The target was a helix-turn-helix protein from Nitrobacteraceae. Its site combined a largely nonpolar helical surface with two flanking stretches, one polar and the other rich in proline and aspartate.

Target sequence: MKSMMTKDDVRAARTALGKMWKPGGAPLTAQELVRALGLSEDHGTDHVYNMEKGKSAVSGTIEMLLRIYLAGGVPPDDVVIFKDAPKRAR

Starting minibinder, 81 residues: SEEEIRELIEKLKELLRRIEEMGVIDPPAKDLMGSVRKLIRIVSNGRTGKFSIEELIQWLKDTIDELKKLLEEAEEAAEEQ

In silico complex, binder last:
């Protein structure tokens, strides 16, 4: 299946996930989205910005991750941005 | 169907390992592999929310095909050395 996400969809996802995950409801920062998507720390923020500008296509894997998160999936522990969420159930 | 997902996840893990063993990873391939690792962790922990299992299987199969292409390209580049 080919990616159908646009630049507007990526910006909307950053906003929506911020509301879902952050205690203040602020949009995710580009760096937080980089960590959620598993992008490299070296180039990941540029990759995010380029997708939002329409200069880079959204890959199928990125779309799948975003769609999972928007469907209520939970990011891995290494993307911890929930101040009031339990850290790890144990 | 959950068995099918588990099998697809194991294939993804093996392909990632083989690509990393090639040792030549450019930035676009590195980003793809990083995103695949996140996907593996989410699926393996059952953290997919309300995402459709049937759709998940299709996306995993497509991702396997992308990693197979990446591995083949890396192997061909190494032979051109």
């Amino acid at each position: 299946m080919k990616s159908m996400m646009t630049k507007d969809d990526v910006r909307a996802a950053r906003t929506a996930l911020g509301k879902m995950w952050k205690p203040g409801g602020a949009p995710l920062t580009a760096q937080e989205l980089v960590r959620a998507l598993g992008l490299s720390e070296d180039h990941g923020t540029d990759h995010v910005y380029n997708m939002e500008k329409g200069k880079s296509a959204v890959s199928g894997t990125i779309e799948m991750l975003l769609r999972i998160y928007l469907a209520g999936g939970v990011p891995p522990d290494d993307v911890v941005i929930f101040k009031d969420a339990p850290k790890r159930a144990r | 169907s959950e068995e099918e997902i588990r099998e697809l996840i194991e294939k993804l893990k093996e392909l990632l390992r083989r690509i990393e063993e090639m040792g030549v990873i450019d930035p676009p391939a590195k980003d793809l592999m990083g995103s695949v690792r996140k996907l593996i962790r989410i699926v393996s922990n059952g953290r997919t929310g309300k995402f459709s299992i049937e759709e998940l299987i299709q996306w995993l199969k497509d991702t396997i095909d992308e990693l197979k292409k990446l591995l083949e390209e890396a192997e061909e580049a190494a032979e051109e050395q």

Every structure and effect on binding described here came from computation, not experiment.

At the start, the binder's second helix set Asp31 against target Ser40 and His47, and Leu39 against target Met64 and Leu65. The following loop brought Arg47 and Phe51 to the interface, and the third helix covered target Met64. This design was the first baseline, the best design so far against which each variant was compared.

Once Ser35Asp and Leu56Phe were introduced, binding was expected to decrease relative to the baseline. In the binder's second helix, Asp35 lost the serine's hydrogen bond to the backbone of target Leu37, while Phe56 in the third reached target Ile68. The pose shifted, and binder Asp31 lost contacts. A partly buried charge or the bulky ring could have been responsible, and neither was kept.

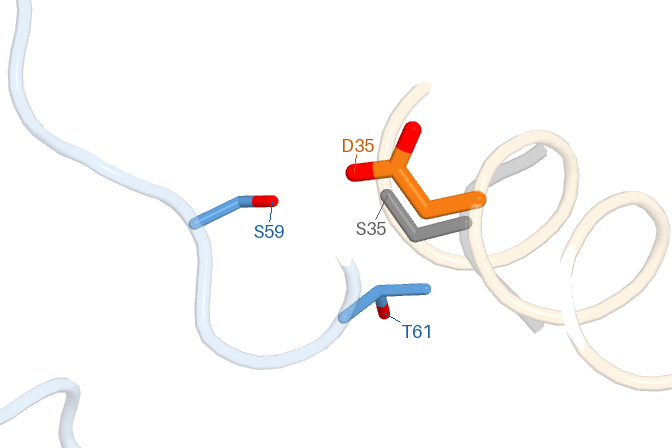
Ser35Asp near target Ser59 and Thr61, with the old binder laid onto the new pose (old side chain gray, new orange, target residues blue). Dashes in these pictures mark polar contacts in a single prediction; some don't hold up in repeat predictions, and the text doesn't count them.

For the variant with Gly34Ala and Ile42Thr, predicted binding deteriorated. Binder Ile42 had rested against target Tyr69 and Pro76, which threonine only grazed, and position 34 made little contact either way. A small polar residue probably suited this nonpolar patch poorly, although the alanine may have contributed. The baseline stood.

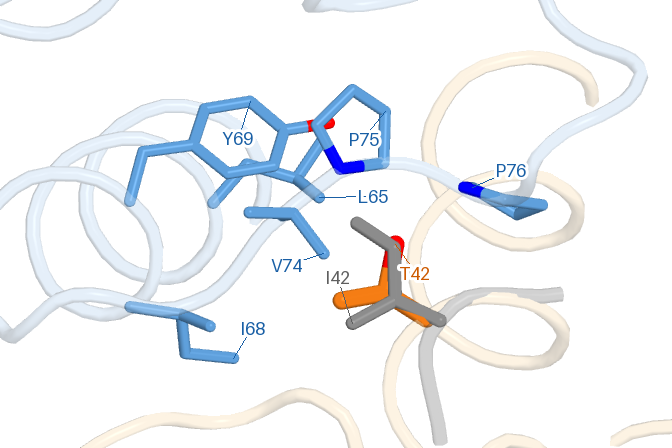
Ile42Thr among target Leu65, Ile68, Tyr69 and Pro76.

No effect on affinity was expected from Val36Leu with Ile42Tyr. Binder Leu36 settled against target Thr61, and Tyr42 extended its packing to target Leu65 and Ile68. However, binder Ser35 lost its hold on target Leu37 and Thr61, so gains and losses may have cancelled. The pair was set aside.

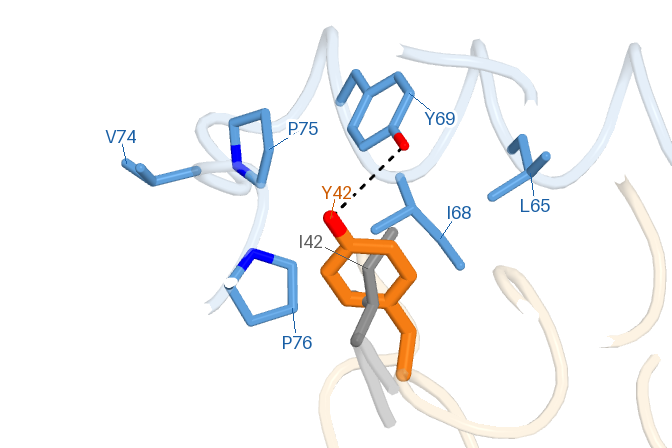
Ile42Tyr beside target Leu65, Ile68, Tyr69 and Pro76.

With Ile42Trp alone, the binder was expected to bind about as tightly as the baseline. The indole hydrogen-bonded to target Tyr69 and lay against Pro75 and Pro76, but binder Ser35 and Arg47 lost hydrogen bonds to the target backbone. A large ring apparently fitted at some cost to its neighbours, and isoleucine stayed.

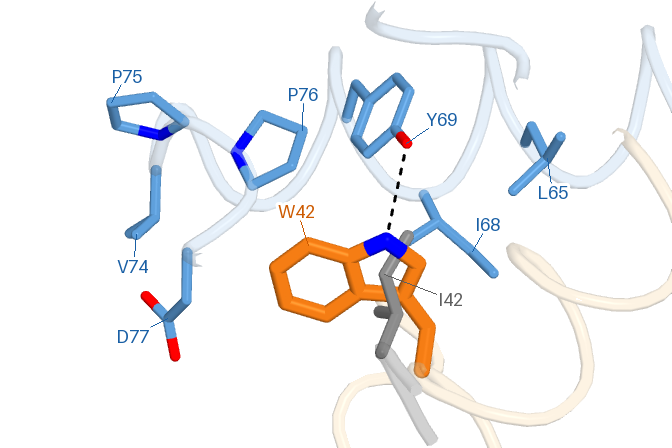
Ile42Trp with target Tyr69, Pro75, Pro76 and their neighbours.

With Ser35Leu and Trp59Leu, the modelled association seemed to deteriorate. Binder Leu35 traded a hydrogen bond for wider packing on target Leu37, Leu39 and Ile62. In the third helix, Trp59 had spanned target Met1, Gly60, Glu63 and Met64, whereas leucine reached only Met64. The salt bridge from binder Lys38 to target Asp78 also disappeared. These effects could not be separated, and both substitutions were dropped.

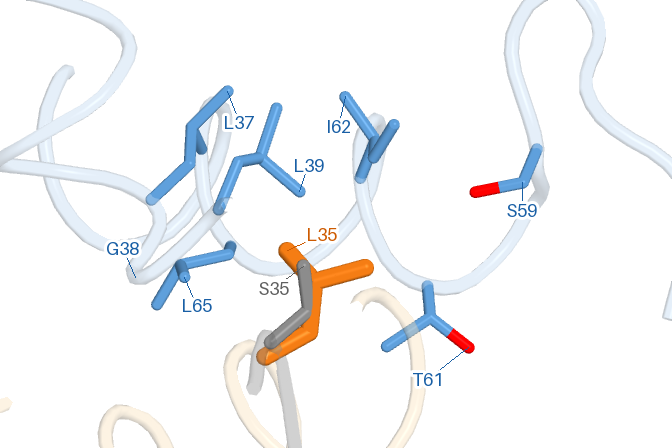
Ser35Leu among target Leu37, Leu39, Thr61 and Ile62.

The sequence containing Lys38Met was predicted to bind the target more tightly. This lysine in the binder's second helix had formed a salt bridge with target Asp78 and a hydrogen bond to the backbone of target Arg35. Methionine gave these up, but added target Leu37 and Val79 to its packing on Gly38, Leu65 and Pro76. In such nonpolar surroundings, stripping water from a charge may have cost more than the polar bonds repaid. Met38 entered the baseline.

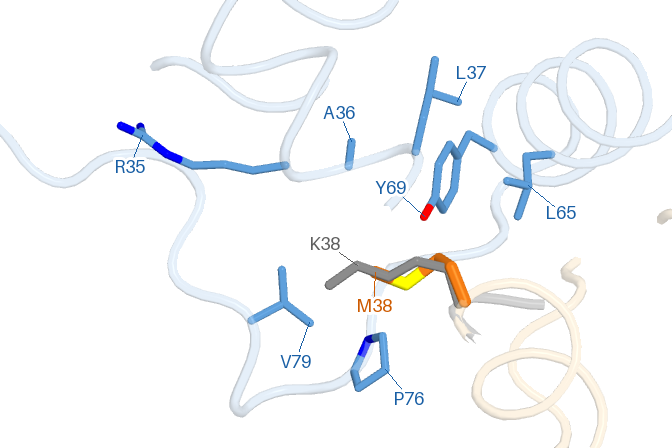
Lys38Met with target Arg35, Leu37, Leu65, Pro76 and Val79.

Once Asp62Phe was added, binding was expected to stay level with the new baseline. From the binder's third helix, the ring reached target Lys2 and Gly60 as well as Met1, which aspartate already touched. Packing against a possibly mobile chain end may have been worth little, and Asp62 remained.

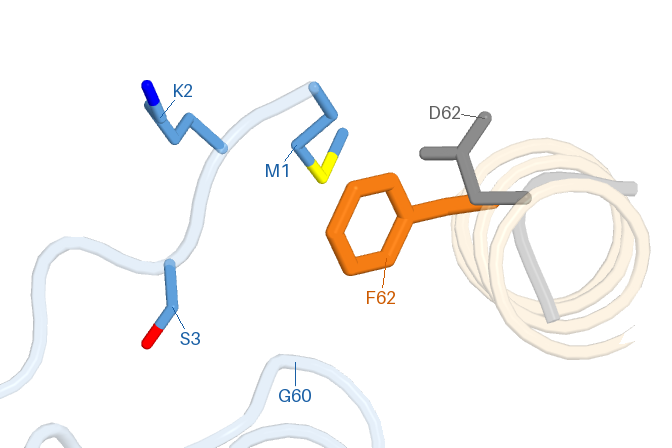
Asp62Phe near target Met1, Lys2, Ser3 and Gly60.

For the variant with Asp31Tyr and Thr63Val, predicted binding deteriorated sharply. Binder Asp31 had hydrogen-bonded to target Ser40, His43 and His47, whereas binder Thr63 had hardly met the target. The variant could not be placed reliably, so its contacts were unknown. Replacing a compact carboxylate in a polar network with a bulky ring seemed the likelier cause, but both substitutions were discarded.

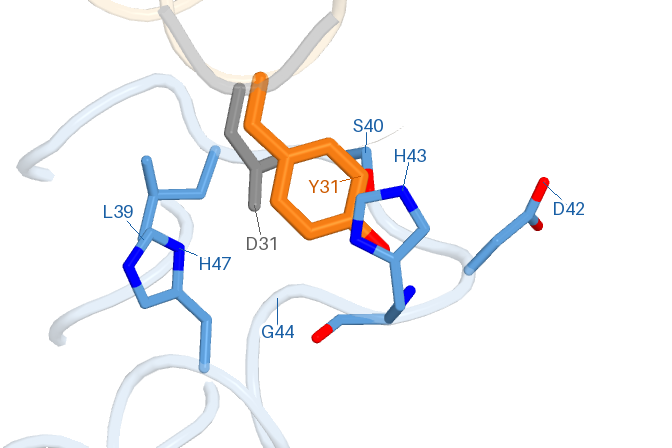
Asp31Tyr, with the variant laid onto the earlier design's pose, near target Ser40, His43 and His47.

The computed effect of Phe51Asp with Thr63Lys on affinity was strongly detrimental. In the binder's loop, Phe51 had lain against target Arg67, Ile68 and Ala71. Aspartate made no lasting contact, and neighbouring Lys50 lost its backbone hydrogen bond to target Ala71. The loop had probably lost a hydrophobic anchor, though binder Lys63 may also have carried a cost despite its new hydrogen bond to target Thr61. Neither was retained.

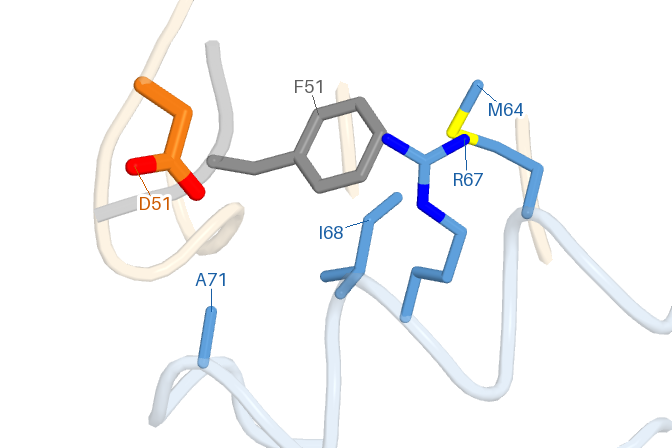
Phe51Asp opposite target Met64, Arg67, Ile68 and Ala71.

With Ile42Val, the binder was expected to bind about as tightly, and the baseline was unchanged. Valine lost target Pro75 but still met target Tyr69. Since valine and threonine are similar in size, this hinted that polarity, or the accompanying Gly34Ala, had caused the earlier decline.

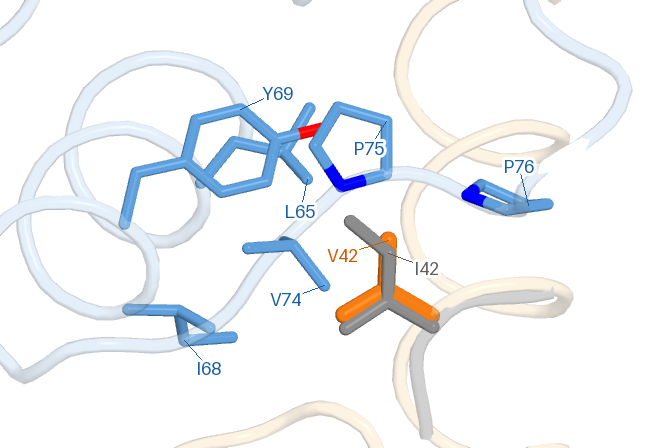
Ile42Val with target Tyr69, Pro75 and surrounding residues.

With Pro27Val and Arg47Gln, the modelled association seemed to hold. Binder Val27 touched target His43 as proline had. In the loop, Gln47 lost the salt bridge to target Asp77 and contacts with Pro75 and Pro76, yet preserved the backbone hydrogen bond with target Val74. The arginine's charge therefore appeared dispensable, but the pair was not adopted.

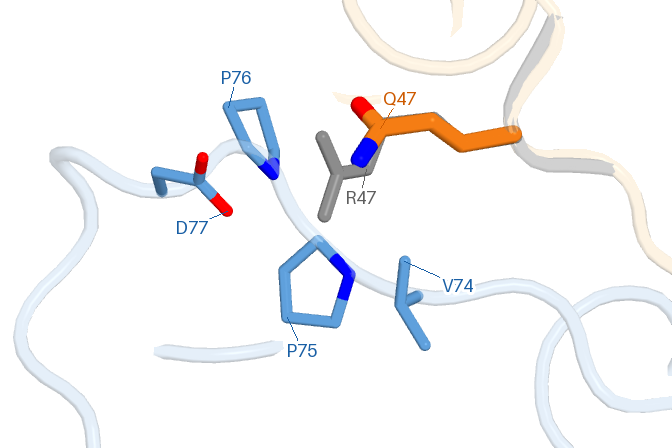
Arg47Gln alongside target Val74, Pro75, Pro76 and Asp77.

The sequence containing Asn45Glu and Trp59Gln was predicted to bind more tightly and became the baseline. Glu45, in the binder's second helix, leaned on target Pro76, where asparagine had made no stable contact. Binder Gln59 retained only target Met64 from the tryptophan's broad footprint. The contacts did not readily explain the gain, and neither substitution could be credited alone. Still, the tryptophan was evidently not essential, which cast more suspicion on Ser35Leu in the earlier pair.

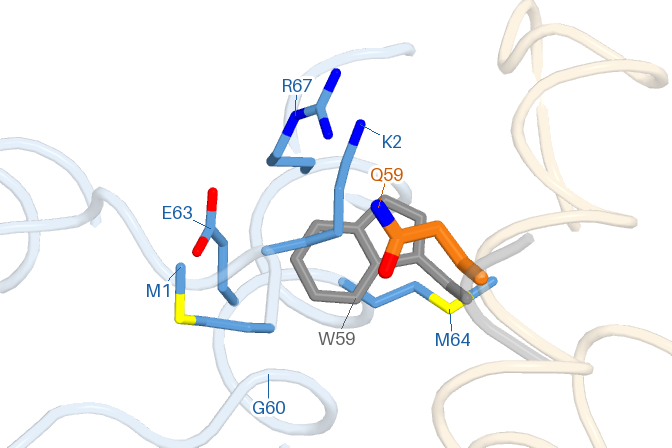
Trp59Gln with target Met1, Gly60, Glu63 and Met64.

Once Gln58Glu and Thr63Val were introduced into the third helix, binding was expected to increase, and both were carried forward. Binder Val63 packed against target Thr61, which threonine had only brushed, and binder Asp31 and Ser35 regained hydrogen bonds to target Ser40 and Leu37. Exchanging a hydroxyl for a methyl plausibly improved the fit. Position 58 had no steady contact before or after, although its new charge could have acted at a distance. The result also pointed to Asp31Tyr as the cause of the sharp loss previously seen with Val63.

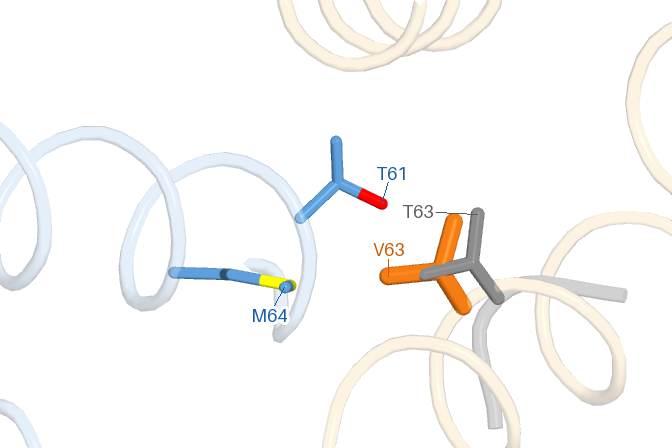
Thr63Val next to target Thr61 and Met64.

For the variant with Ser35Ala and Leu56Ile, predicted binding persisted about unchanged, so the baseline stood. Binder Ala35 gave up the hydrogen bond to target Leu37, and Ile56, like leucine, only skimmed target Met64. That bond thus seemed to matter little, and any harm from aspartate or leucine at position 35 more likely reflected charge or bulk.

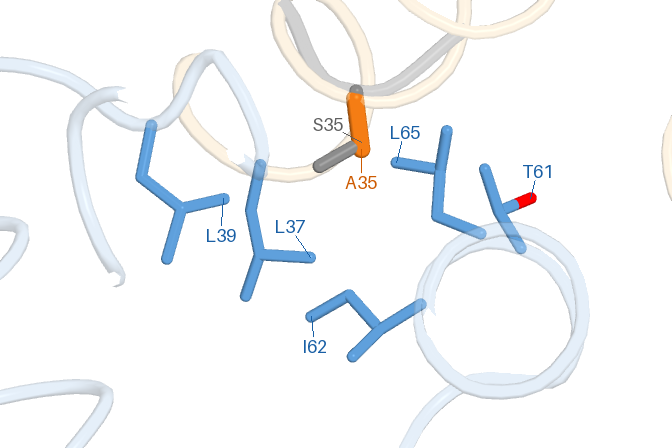
Ser35Ala among target Leu37, Leu39, Thr61, Ile62 and Leu65.

No effect on affinity was expected from Pro27Asp. Early in the binder's second helix, the aspartate added a hydrogen bond to target His43, but binder Asp31 and Ser35 lost bonds to target Ser40 and Leu37. Polar contacts seemed merely to have been redistributed, and proline was kept.

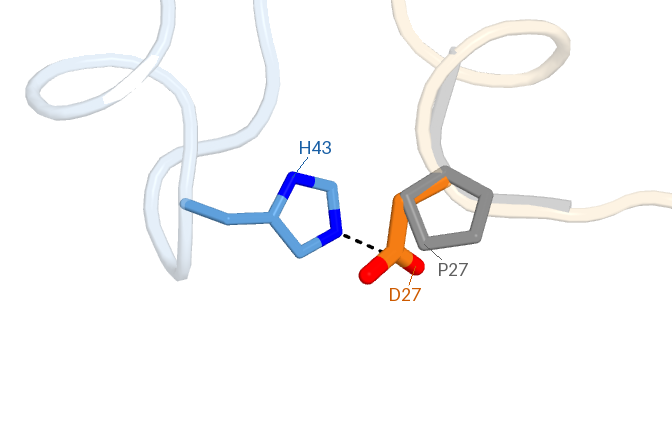
Pro27Asp beside target His43.

With Leu56Ile alone, the binder was expected to bind about as tightly as before. Isoleucine made firmer contact with target Met64, and no other contacts were gained or lost. This exchange between similar hydrophobic residues was apparently too modest to matter and was not retained.

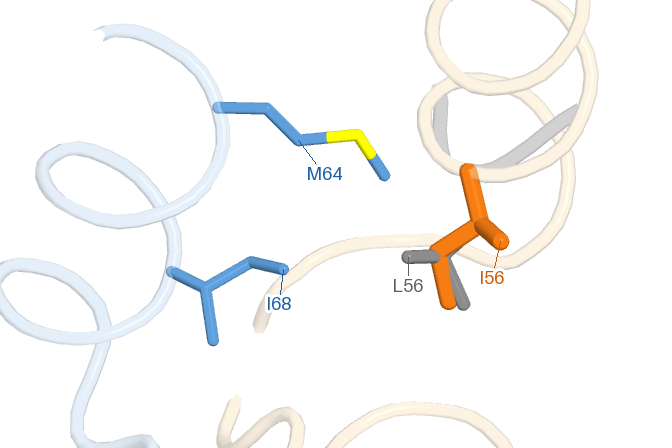
Leu56Ile near target Met64 and Ile68.

With Pro27Asp and Phe51Met, the modelled association seemed to hold, leaving the baseline in place. Binder Asp27 again hydrogen-bonded to target His43, while Met51 covered target Arg67, Ile68 and Ala71 as the ring had. Set beside the aspartate variant at position 51, this suggested a need for nonpolar bulk that did not have to be aromatic.

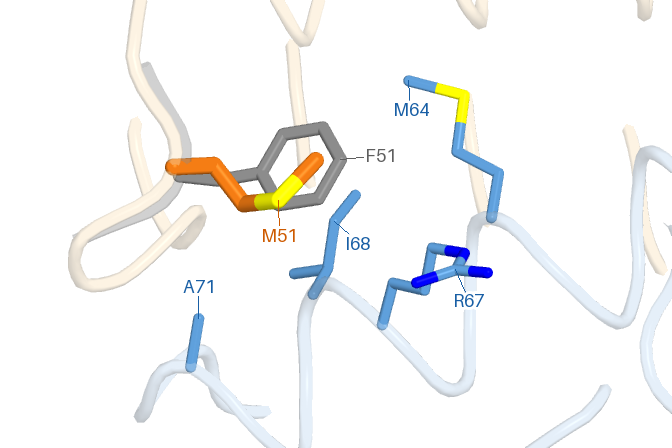
Phe51Met with target Met64, Arg67, Ile68 and Ala71.

The sequence containing Lys50Gly and Phe51Met was predicted to bind with essentially unchanged tightness. Binder Gly50 preserved the hydrogen bond to target Ala71, which ran between backbones and required no side chain. Binder Met51 no longer packed on Ala71 but still covered target Arg67 and Ile68, which apparently sufficed. Neither substitution was adopted.

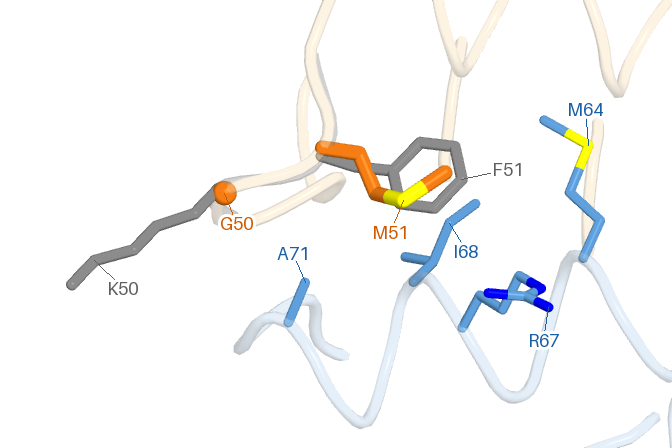
Phe51Met and Lys50Gly near target Met64, Arg67, Ile68 and Ala71.

The best design overall therefore carried Lys38Met, Asn45Glu, Gln58Glu, Trp59Gln and Thr63Val. It was predicted to bind far better than the starting design, and its interface was modelled with confidence.

Final sequence: SEEEIRELIEKLKELLRRIEEMGVIDPPAKDLMGSVRMLIRIVSEGRTGKFSIEELIEQLKDVIDELKKLLEEAEEAAEEQ

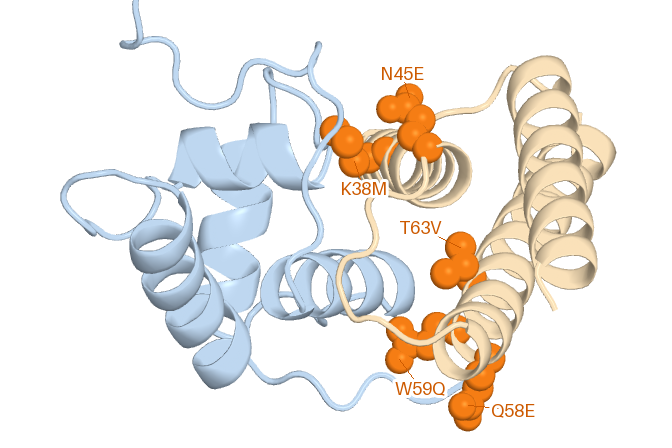
The final complex, with the target pale blue, the binder pale orange and the side chains that differ from the start as orange spheres.

Taken together, the predictions favored a nonpolar centre with polar contacts at its edges. The clearest preference was for methionine over lysine at binder position 38, facing target Leu65, Pro76 and Val79. Binder Leu39, never varied, covered target Met64 and Leu65, and position 42 accepted isoleucine, valine or a large aromatic against target Tyr69. In the binder, Val63 was favored together with Glu58, and Glu45 together with Gln59, although individual shares remained unresolved.

At the edges, the predictions favored keeping binder Asp31 against target Ser40 and His47, and phenylalanine or methionine at binder position 51 against target Arg67 and Ile68. Binder positions 47 and 50 paired with the target through their backbones and tolerated new side chains, while extra contacts at positions 27 and 62 brought no predicted gain. The binder residues to avoid, each inferred from a paired substitution, were above all tyrosine at 31 and aspartate at 51 with lysine at 63, followed by threonine at 42 and charged or bulky residues in place of serine or alanine at 35.